The binder covers a patch of an Actinomycetes glutaredoxin made mostly of loops, with aromatic and other nonpolar side chains, exposed backbone and an arginine-rich edge that runs into a helix. The structures here are computational predictions, and every outcome is calculated from their interfaces rather than measured.

The target sequence is MTSSPITGTTTATITLVVSSGCHFCRDAQDALEEIGHDFPIQVRSIDLRSREGLRLAQQFRASMSPLVLVDGQFLSAGRLPRGKLRAVLSARAAQARTAS

The 94-residue minibinder starts as DLEKEIDKELKKLEKLLKKYNKLVNELYKDDEDPPGIYIGPFLGNVRVVRYYADGKYEELIIVYYEDEKSLKKDLKEVRKIIKKVRKEIKKLEQ

Co-folded model of the target and the binder:
């Protein structure tokens, strides 16, 4: 039996709620570019001061920028933890393999 | 006024932290999540946060810009942080 995961089902959606003048927001973009070489990711950037950005910050009680979500689940606020993100993406990829 | 004064001190701290973090990053160049001290605005507040090598962090101060009493307290605390960072820089440069 041959099975190829559909590309869309293996790509993680990273939501990045950013603000202007934000050092960690640039750092997060750099981290996502690097990690994207190892895992299929799609990044959605949302401005913190937009209606959706403020709502997400309130929902997840973020007190620092950027707020980072993986498939809608909270990852971090403030400096993006590269080690934690890699672990989350690895676990996600392993779970997708066992479902095929 | 106190808001201008604290903003001046926060700018001074920001310059020191750029130097501090450069020195620390050279020491931890192979770490993805190195320690460091960072400053940044969030929804009208300004935060100074210390990150540790184990991934934990501590908020050193949050400046809320609420009233004169709190700003006087915050100004003293920012000055203490500046002094501590200068000492840490000198240790790193040895």
């Amino acid at each position: 039996m041959t099975s190829s995961p559909i590309t869309g089902t293996t790509t993680a959606t990273i939501t990045l709620v950013v603000s202007s003048g934000c050092h960690f927001c640039r750092d997060a973009q750099d981290a996502l570019e690097e990690i994207g070489h190892d895992f299929p990711i799609q990044v959605r950037s949302i401005d913190l001061r937009s209606r959706e950005g403020l709502r997400l910050a309130q929902q997840f009680r973020a007190s620092m920028s950027p707020l980072v979500l993986v498939d809608g689940q909270f990852l971090s606020a403030g400096r993006l933890p590269r080690g934690k993100l890699r672990a989350v993406l690895s676990a996600r990829a392993a779970q997708a393999r066992t479902a095929s | 006024d106190l808001e201008k004064e604290i903003d001046k001190e926060l700018k001074k701290l920001e310059k020191l932290l750029k130097k501090y973090n450069k020195l620390v990053n050279e020491l931890y160049k192979d770490d993805e999540d190195p320690p460091g001290i960072y400053i940044g605005p969030f929804l009208g507040n300004v935060r100074v946060v210390r990150y540790y090598a184990d991934g934990k962090y501590e908020e050193l101060i949050i400046v809320y810009y609420e009233d004169e009493k709190s700003l006087k307290k915050d100004l003293k605390e920012v000055r203490k942080i500046i002094k501590k960072v200068r000492k840490e820089i000198k240790k790193l440069e040895q």

The binder's strands lie against the target's Phe24, Leu48 and the stretch from Ala62 to Ser65, while a binder loop meets the region from Arg79 to Arg86. Each variant is built on the best design so far, the current lead, and compared with it.

Would D1N cost the binder some of its binding? No, predicted binding is retained. Neither Asp nor Asn at this end of the binder makes steady contact with the target, and the starting design remains the current lead.

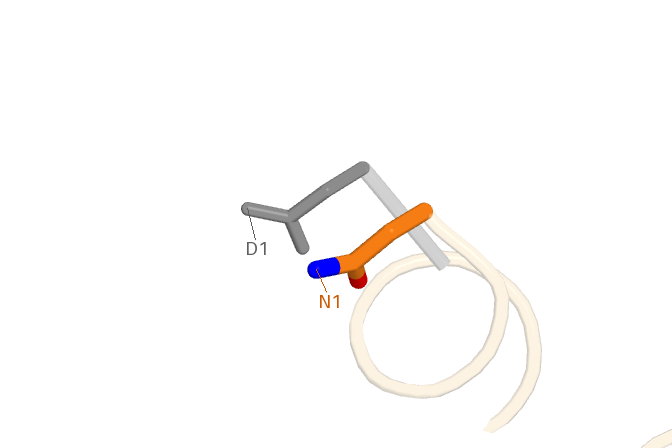
D1N, with no target residue near enough to draw; close-ups show old side chains in gray, new ones in orange and target residues in blue. Each close-up shows one of several predicted models, with close polar atoms joined by dashes; the discussion ignores those that don't recur across predictions.

Does E32Q/P34A damage binding? It does: predicted binding suffers badly, and no reliable placement emerges. In the binder's loop, Glu32 lies against the target's Arg82 and forms a salt bridge with Arg86, while the backbone of Pro34 hydrogen-bonds to Arg79. Gln removes the charge and Ala loosens the backbone, so either could be responsible.

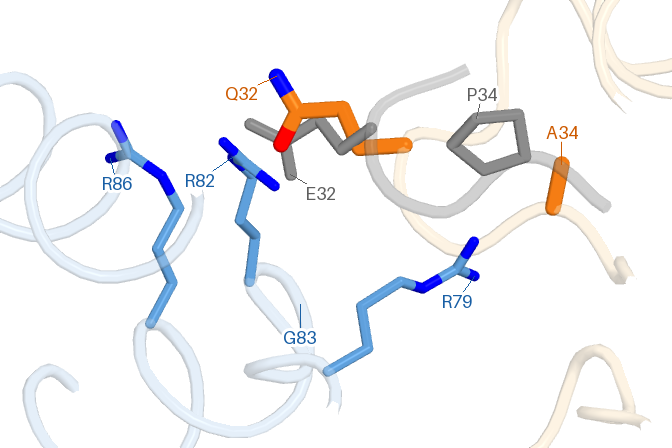
E32Q/P34A beside the target's Arg79, Arg82 and Arg86.

Should F42Y/Y51K be considered a gain-of-binding variant? No, it is predicted to lose heavily, with its docking left uncertain. The binder's Phe42, on the first strand, rests against target Leu48 and Ala62 through Ser65. Its Tyr51, on the second, touches target Phe24 and Arg79 and hydrogen-bonds to the Arg79 backbone. Lys would replace a ring with a positive charge beside that arginine, a plausible problem, though this pair cannot separate the two mutations.

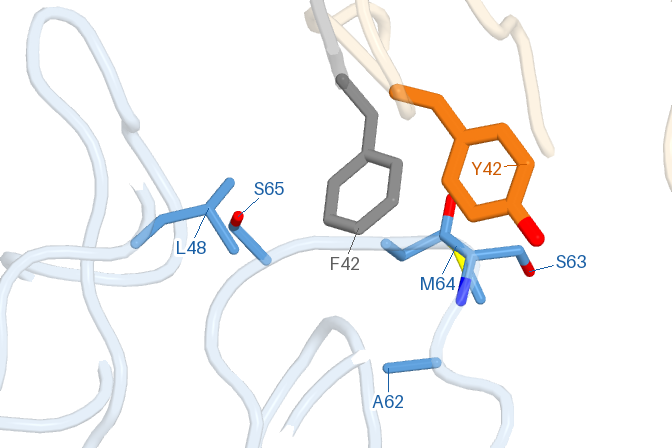
F42Y, overlaid on the earlier pose, with target Leu48 and Ala62 through Ser65.

Does E32W/R47L make the association less stable? Yes, the modelled association is far less stable and has no dependable geometry. Trp cannot reproduce Glu32's salt bridge, and Leu cannot donate the hydrogen bond that the binder's Arg47, on the second strand, gives to the backbone of target Ser63. Either loss may matter.

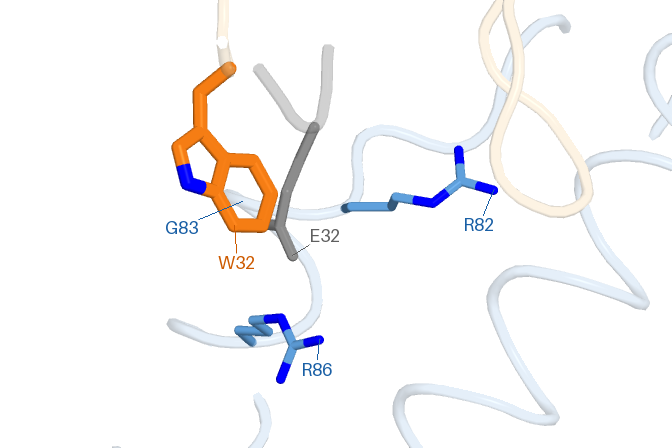
E32W, overlaid on the earlier pose, near target Arg82 and Arg86.

Is E32Q/P34Q likely to gain or lose affinity? It is predicted to lose a great deal, and its position on the target is unresolved. As with E32Q/P34A, the loop gives up both the charge facing Arg86 and a rigid proline. A longer, polar side chain at 34 does not rescue the combination.

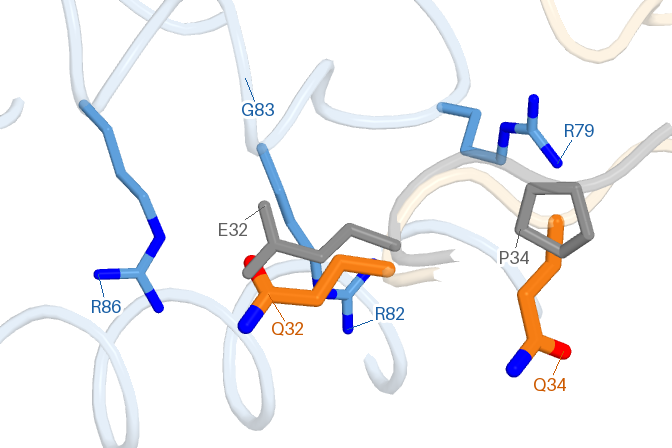
E32Q/P34Q, overlaid on the earlier pose, with target Arg79, Arg82 and Arg86.

Is binding lost with D33T/Y51F? Yes, predicted binding declines steeply, leaving no trustworthy complex. The binder's Asp33 touches target Pro81 and hydrogen-bonds to the backbone of Arg82 and Gly83, a typical role for a carboxylate at the start of a helix. Thr lacks that charge, and Phe lacks the hydroxyl with which Tyr51 can bond to Arg79. Their shares of the loss are unknown.

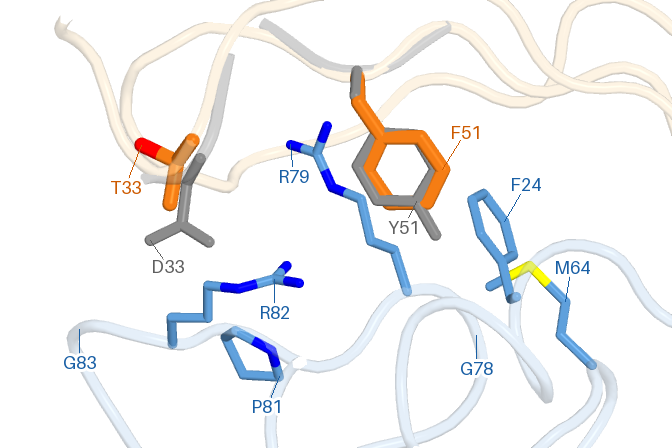
D33T/Y51F, overlaid on the earlier pose, with target Phe24, Arg79, Pro81, Arg82 and Gly83.

Would E32D cost the binder some binding? Yes, predicted binding is weaker. Asp still touches the target's Arg82 but loses Arg86, salt bridge included. The charge is unchanged, so the shorter reach is the likely cause.

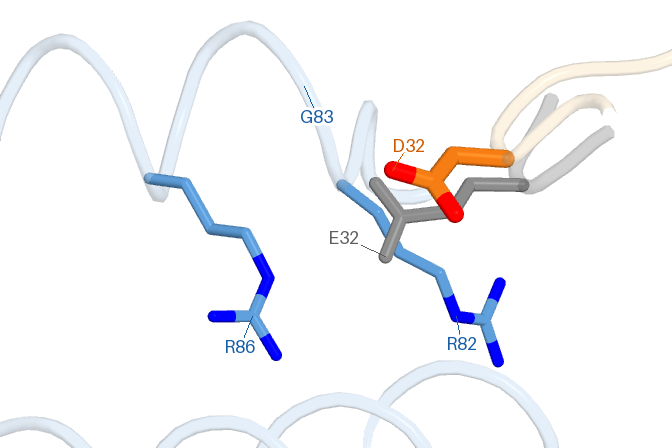
E32D near target Arg82, Gly83 and Arg86.

Does F42V damage binding? It does, severely, in a prediction that cannot settle where the binder sits. Val is nonpolar too, but probably too small to span the target surface from Leu48 to Ser65 as the Phe ring does.

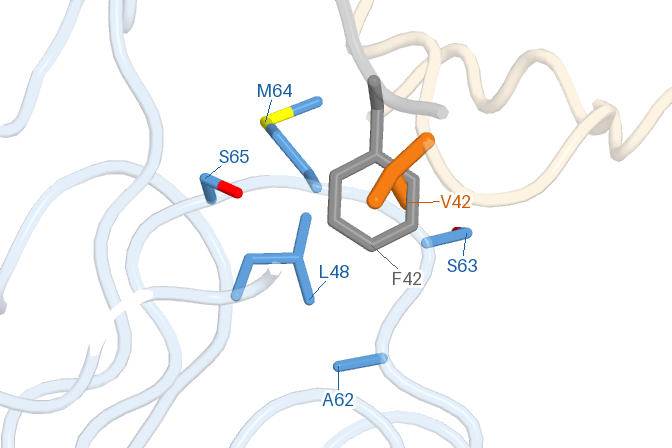
F42V with target Leu48 and Ala62 through Ser65.

Should G40M count as a gain-of-binding variant? Yes, it gains predicted binding. Gly40, on the binder's first strand, has no steady target contact, whereas Met reaches the target's Phe24 and Met64. Its flexible, nonpolar side chain probably fills empty space between them. Elsewhere, binder Arg47 gains contact with Met64, and Asp33 slips off Pro81. This variant becomes the current lead.

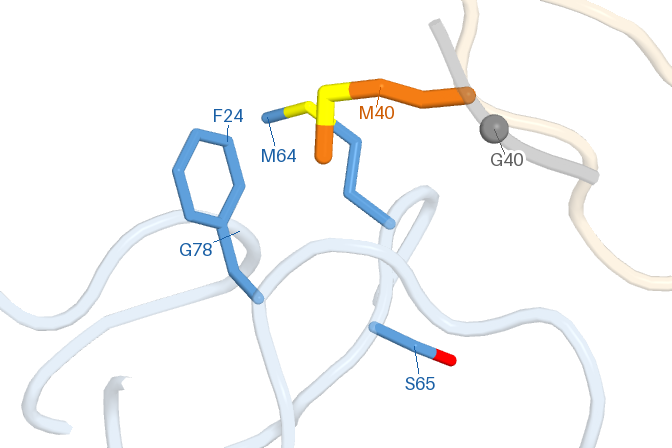
G40M among target Phe24, Met64, Ser65 and Gly78.

Does D33P/E59Q make the association less stable? Yes, far less stable by prediction, with no convincing arrangement of the two chains. In the current lead, binder Asp33 only grazes the target around Arg82, and Glu59, on the third strand, only brushes Ser63. Such light contacts do not explain the loss. Proline might distort the loop, but it is not tested alone.

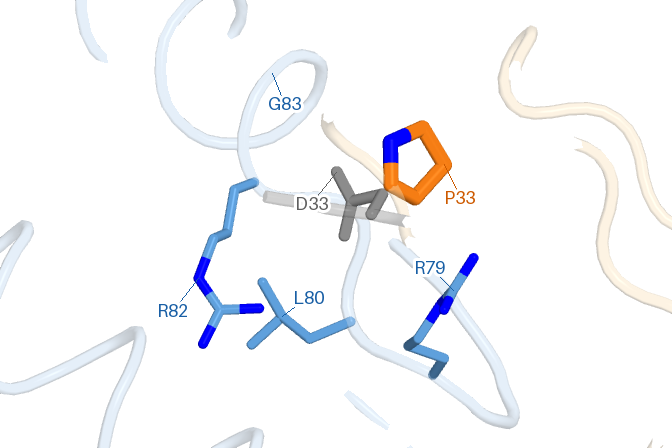
D33P, overlaid on the earlier pose, near target Arg79, Leu80, Arg82 and Gly83.

Is E59W likely to gain or lose affinity? It is predicted to lose some. Trp lies against target Ser63 and Met64, where Glu hardly reaches, but binder Arg47 loses Met64 and binder Tyr38 loses His23. The bulky ring may disturb contacts worth more than those it adds.

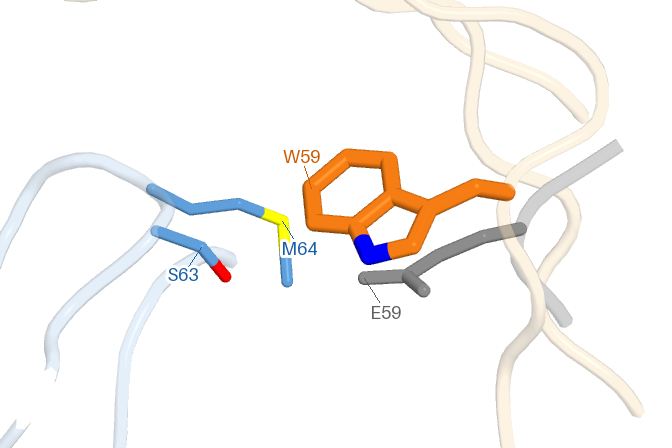
E59W beside target Ser63 and Met64.

Is binding lost with Y38K/E59Q? Yes, computed binding falls sharply, and the docking is unreliable. Tyr38, on the binder's first strand, sets its ring against the target's His23 and Phe24. Lys offers no flat face to those rings, which could explain the drop, although E59Q may contribute.

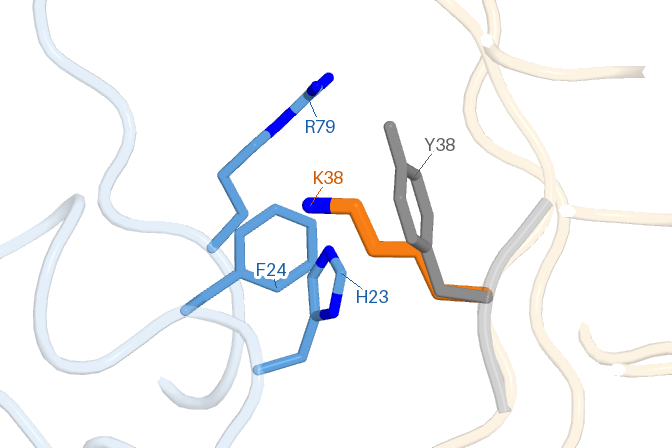
Y38K, overlaid on the earlier pose, with target His23, Phe24 and Arg79.

Would R47L alone cost the binder some binding? Yes, much of its predicted binding goes, along with any well-defined placement. Arg47 lies along target Ser63 and Met64 and hydrogen-bonds to the Ser63 backbone. Leu is shorter and has no side-chain donor, suggesting that nonpolar contact is not enough here.

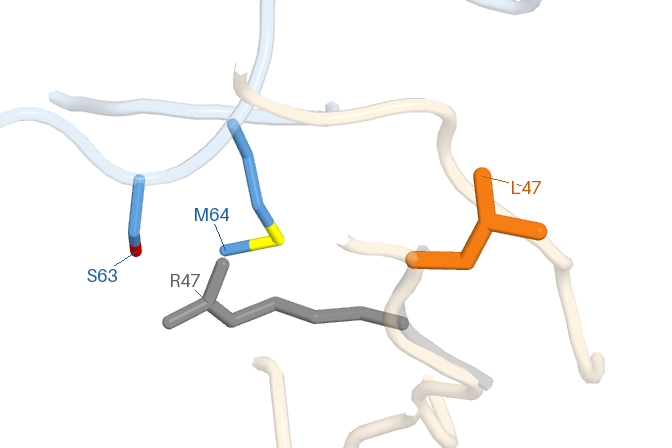
R47L, overlaid on the earlier pose, beside target Ser63 and Met64.

Does Y38M/Y51H damage binding? It does: predicted binding suffers greatly, and the modelled complex is doubtful. Both binder tyrosines touch the target's Phe24. Met removes the ring at 38, while His at 51 may be too short to reach the Arg79 backbone. Neither effect is isolated.

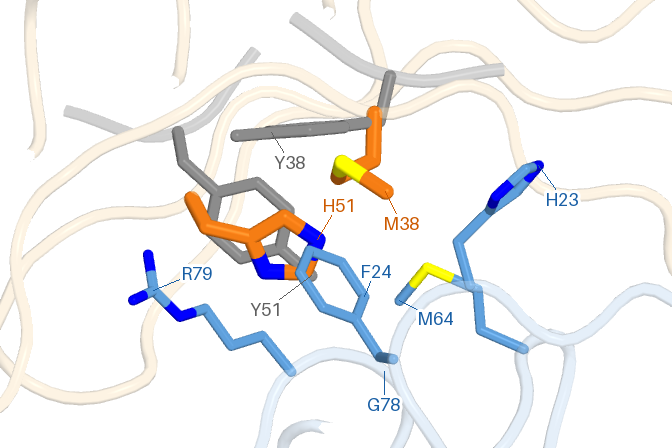
Y38M/Y51H with target His23, Phe24, Met64 and Arg79.

Should R47K be considered a gain-of-binding variant? No, predicted binding is about the same. Lys keeps the contacts with target Ser63 and Met64 and the backbone hydrogen bond. It also bonds to Ser63 itself, and binder Asp33 regains Pro81, without net benefit. Set beside R47L, this suggests a need for a long, positively charged donor. The current lead keeps Arg47.

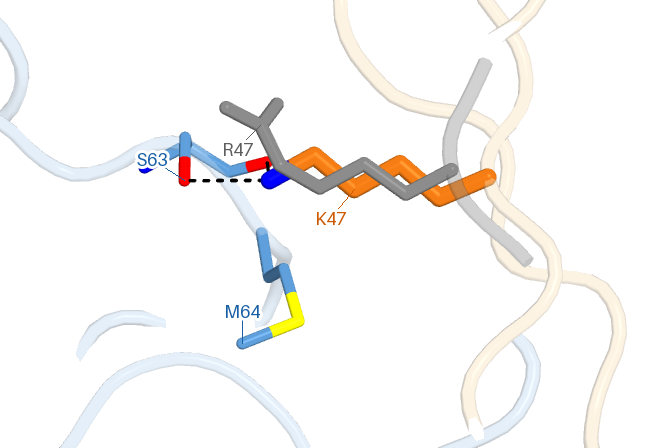
R47K beside target Ser63 and Met64.

Does P34D make the association less stable? Yes, the modelled association weakens. The backbone hydrogen bond to target Arg79 survives, and binder Leu43 even gains contact with Arg49, so the contacts do not account for the result. Proline may help by holding the loop in shape.

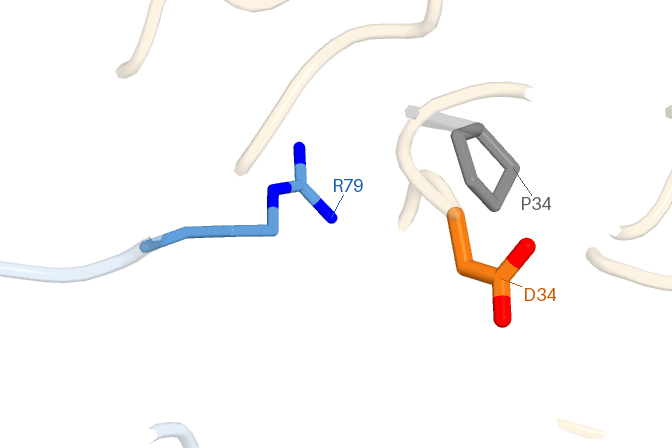
P34D next to target Arg79.

Is V49A likely to gain or lose affinity? A loss is predicted. Val49, on the binder's second strand, only skims target Met64 in the current lead, and Ala makes no steady contact. Binder Asp33 regains Pro81 and Arg47 adds a hydrogen bond to Ser63, but these do not compensate. Val may support the strand and its neighbouring side chains better than Ala.

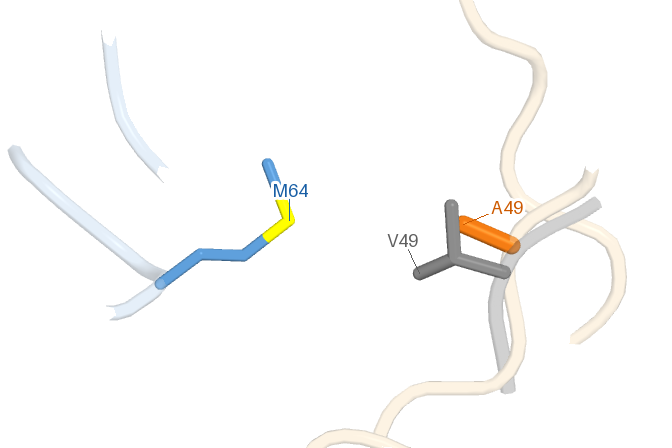
V49A near target Met64.

Is binding lost with D1N/F42Y? No, predicted binding is gained. Tyr keeps Phe's contacts with target Leu48 and Ala62 through Ser65 and adds a hydrogen bond to the Ala62 backbone. The binder's loop also gains contact with Pro81, Arg82 and Arg86, while its Leu43 loses target Leu54. Asn1 stays clear of the target and was neutral alone, so F42Y probably supplies the gain, which also points to Y51K as the earlier pair's problem. Both mutations pass into the current lead.

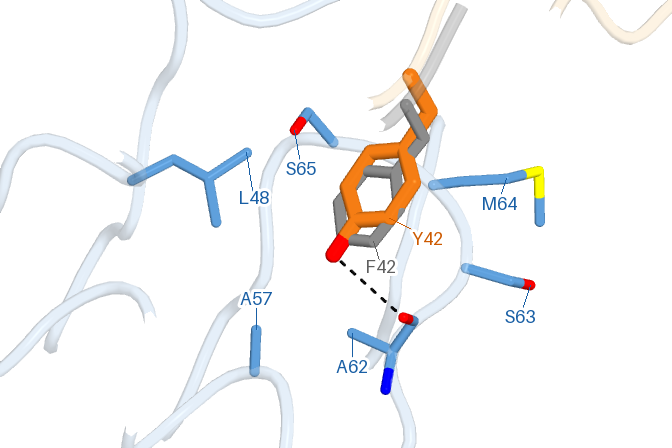
F42Y with target Leu48, Ala57 and Ala62 through Ser65.

Would Y38H cost the binder some binding? No, predicted binding improves. His keeps a ring against the target's His23 and Phe24 and adds a hydrogen bond to His23, which binder Met40 now touches too. A smaller ring with polar nitrogens seems to suit this site, and the mutation is kept.

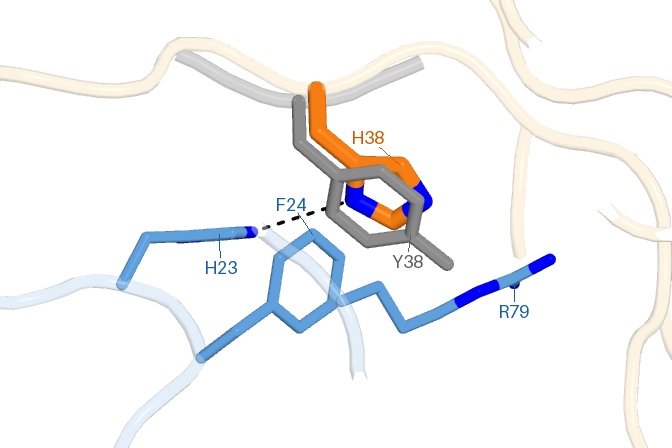
Y38H beside target His23, Phe24 and Arg79.

The best design overall is D1N/Y38H/G40M/F42Y, with a confidently modelled interface and far better predicted binding than the start. Its sequence is NLEKEIDKELKKLEKLLKKYNKLVNELYKDDEDPPGIHIMPYLGNVRVVRYYADGKYEELIIVYYEDEKSLKKDLKEVRKIIKKVRKEIKKLEQ

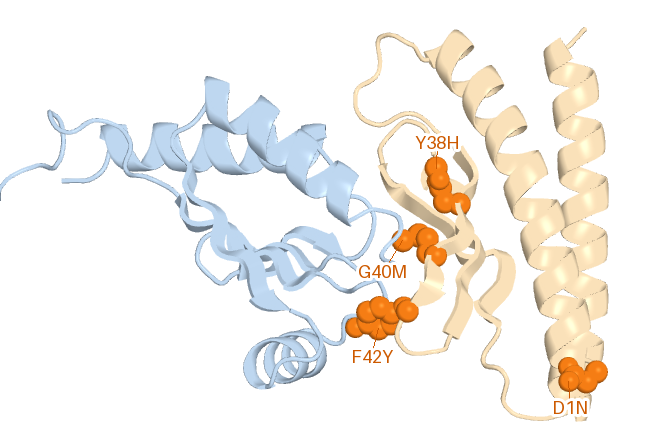
The final complex, with the target in pale blue, the binder in pale orange and side chains that differ from the start as orange spheres.

Against this target, the predictions favor a first strand that combines close packing with hydrogen bonds. That means His at binder position 38 against target His23 and Phe24, Met at 40 between Phe24 and Met64, and Tyr at 42 reaching the Ala62 backbone. On the second strand they favor Arg or Lys at 47 for the Ser63 backbone, and Val over Ala at 49. The loop does best with Glu32, long enough to reach target Arg86, and a rigid Pro34. Asp33 and Tyr51, both bonding to target backbone, look worth keeping, though they are only changed in pairs. The predictions disfavor shortening the acid at 32, shrinking the ring at 42 to Val, removing the donor at 47 and adding Trp's bulk at 59.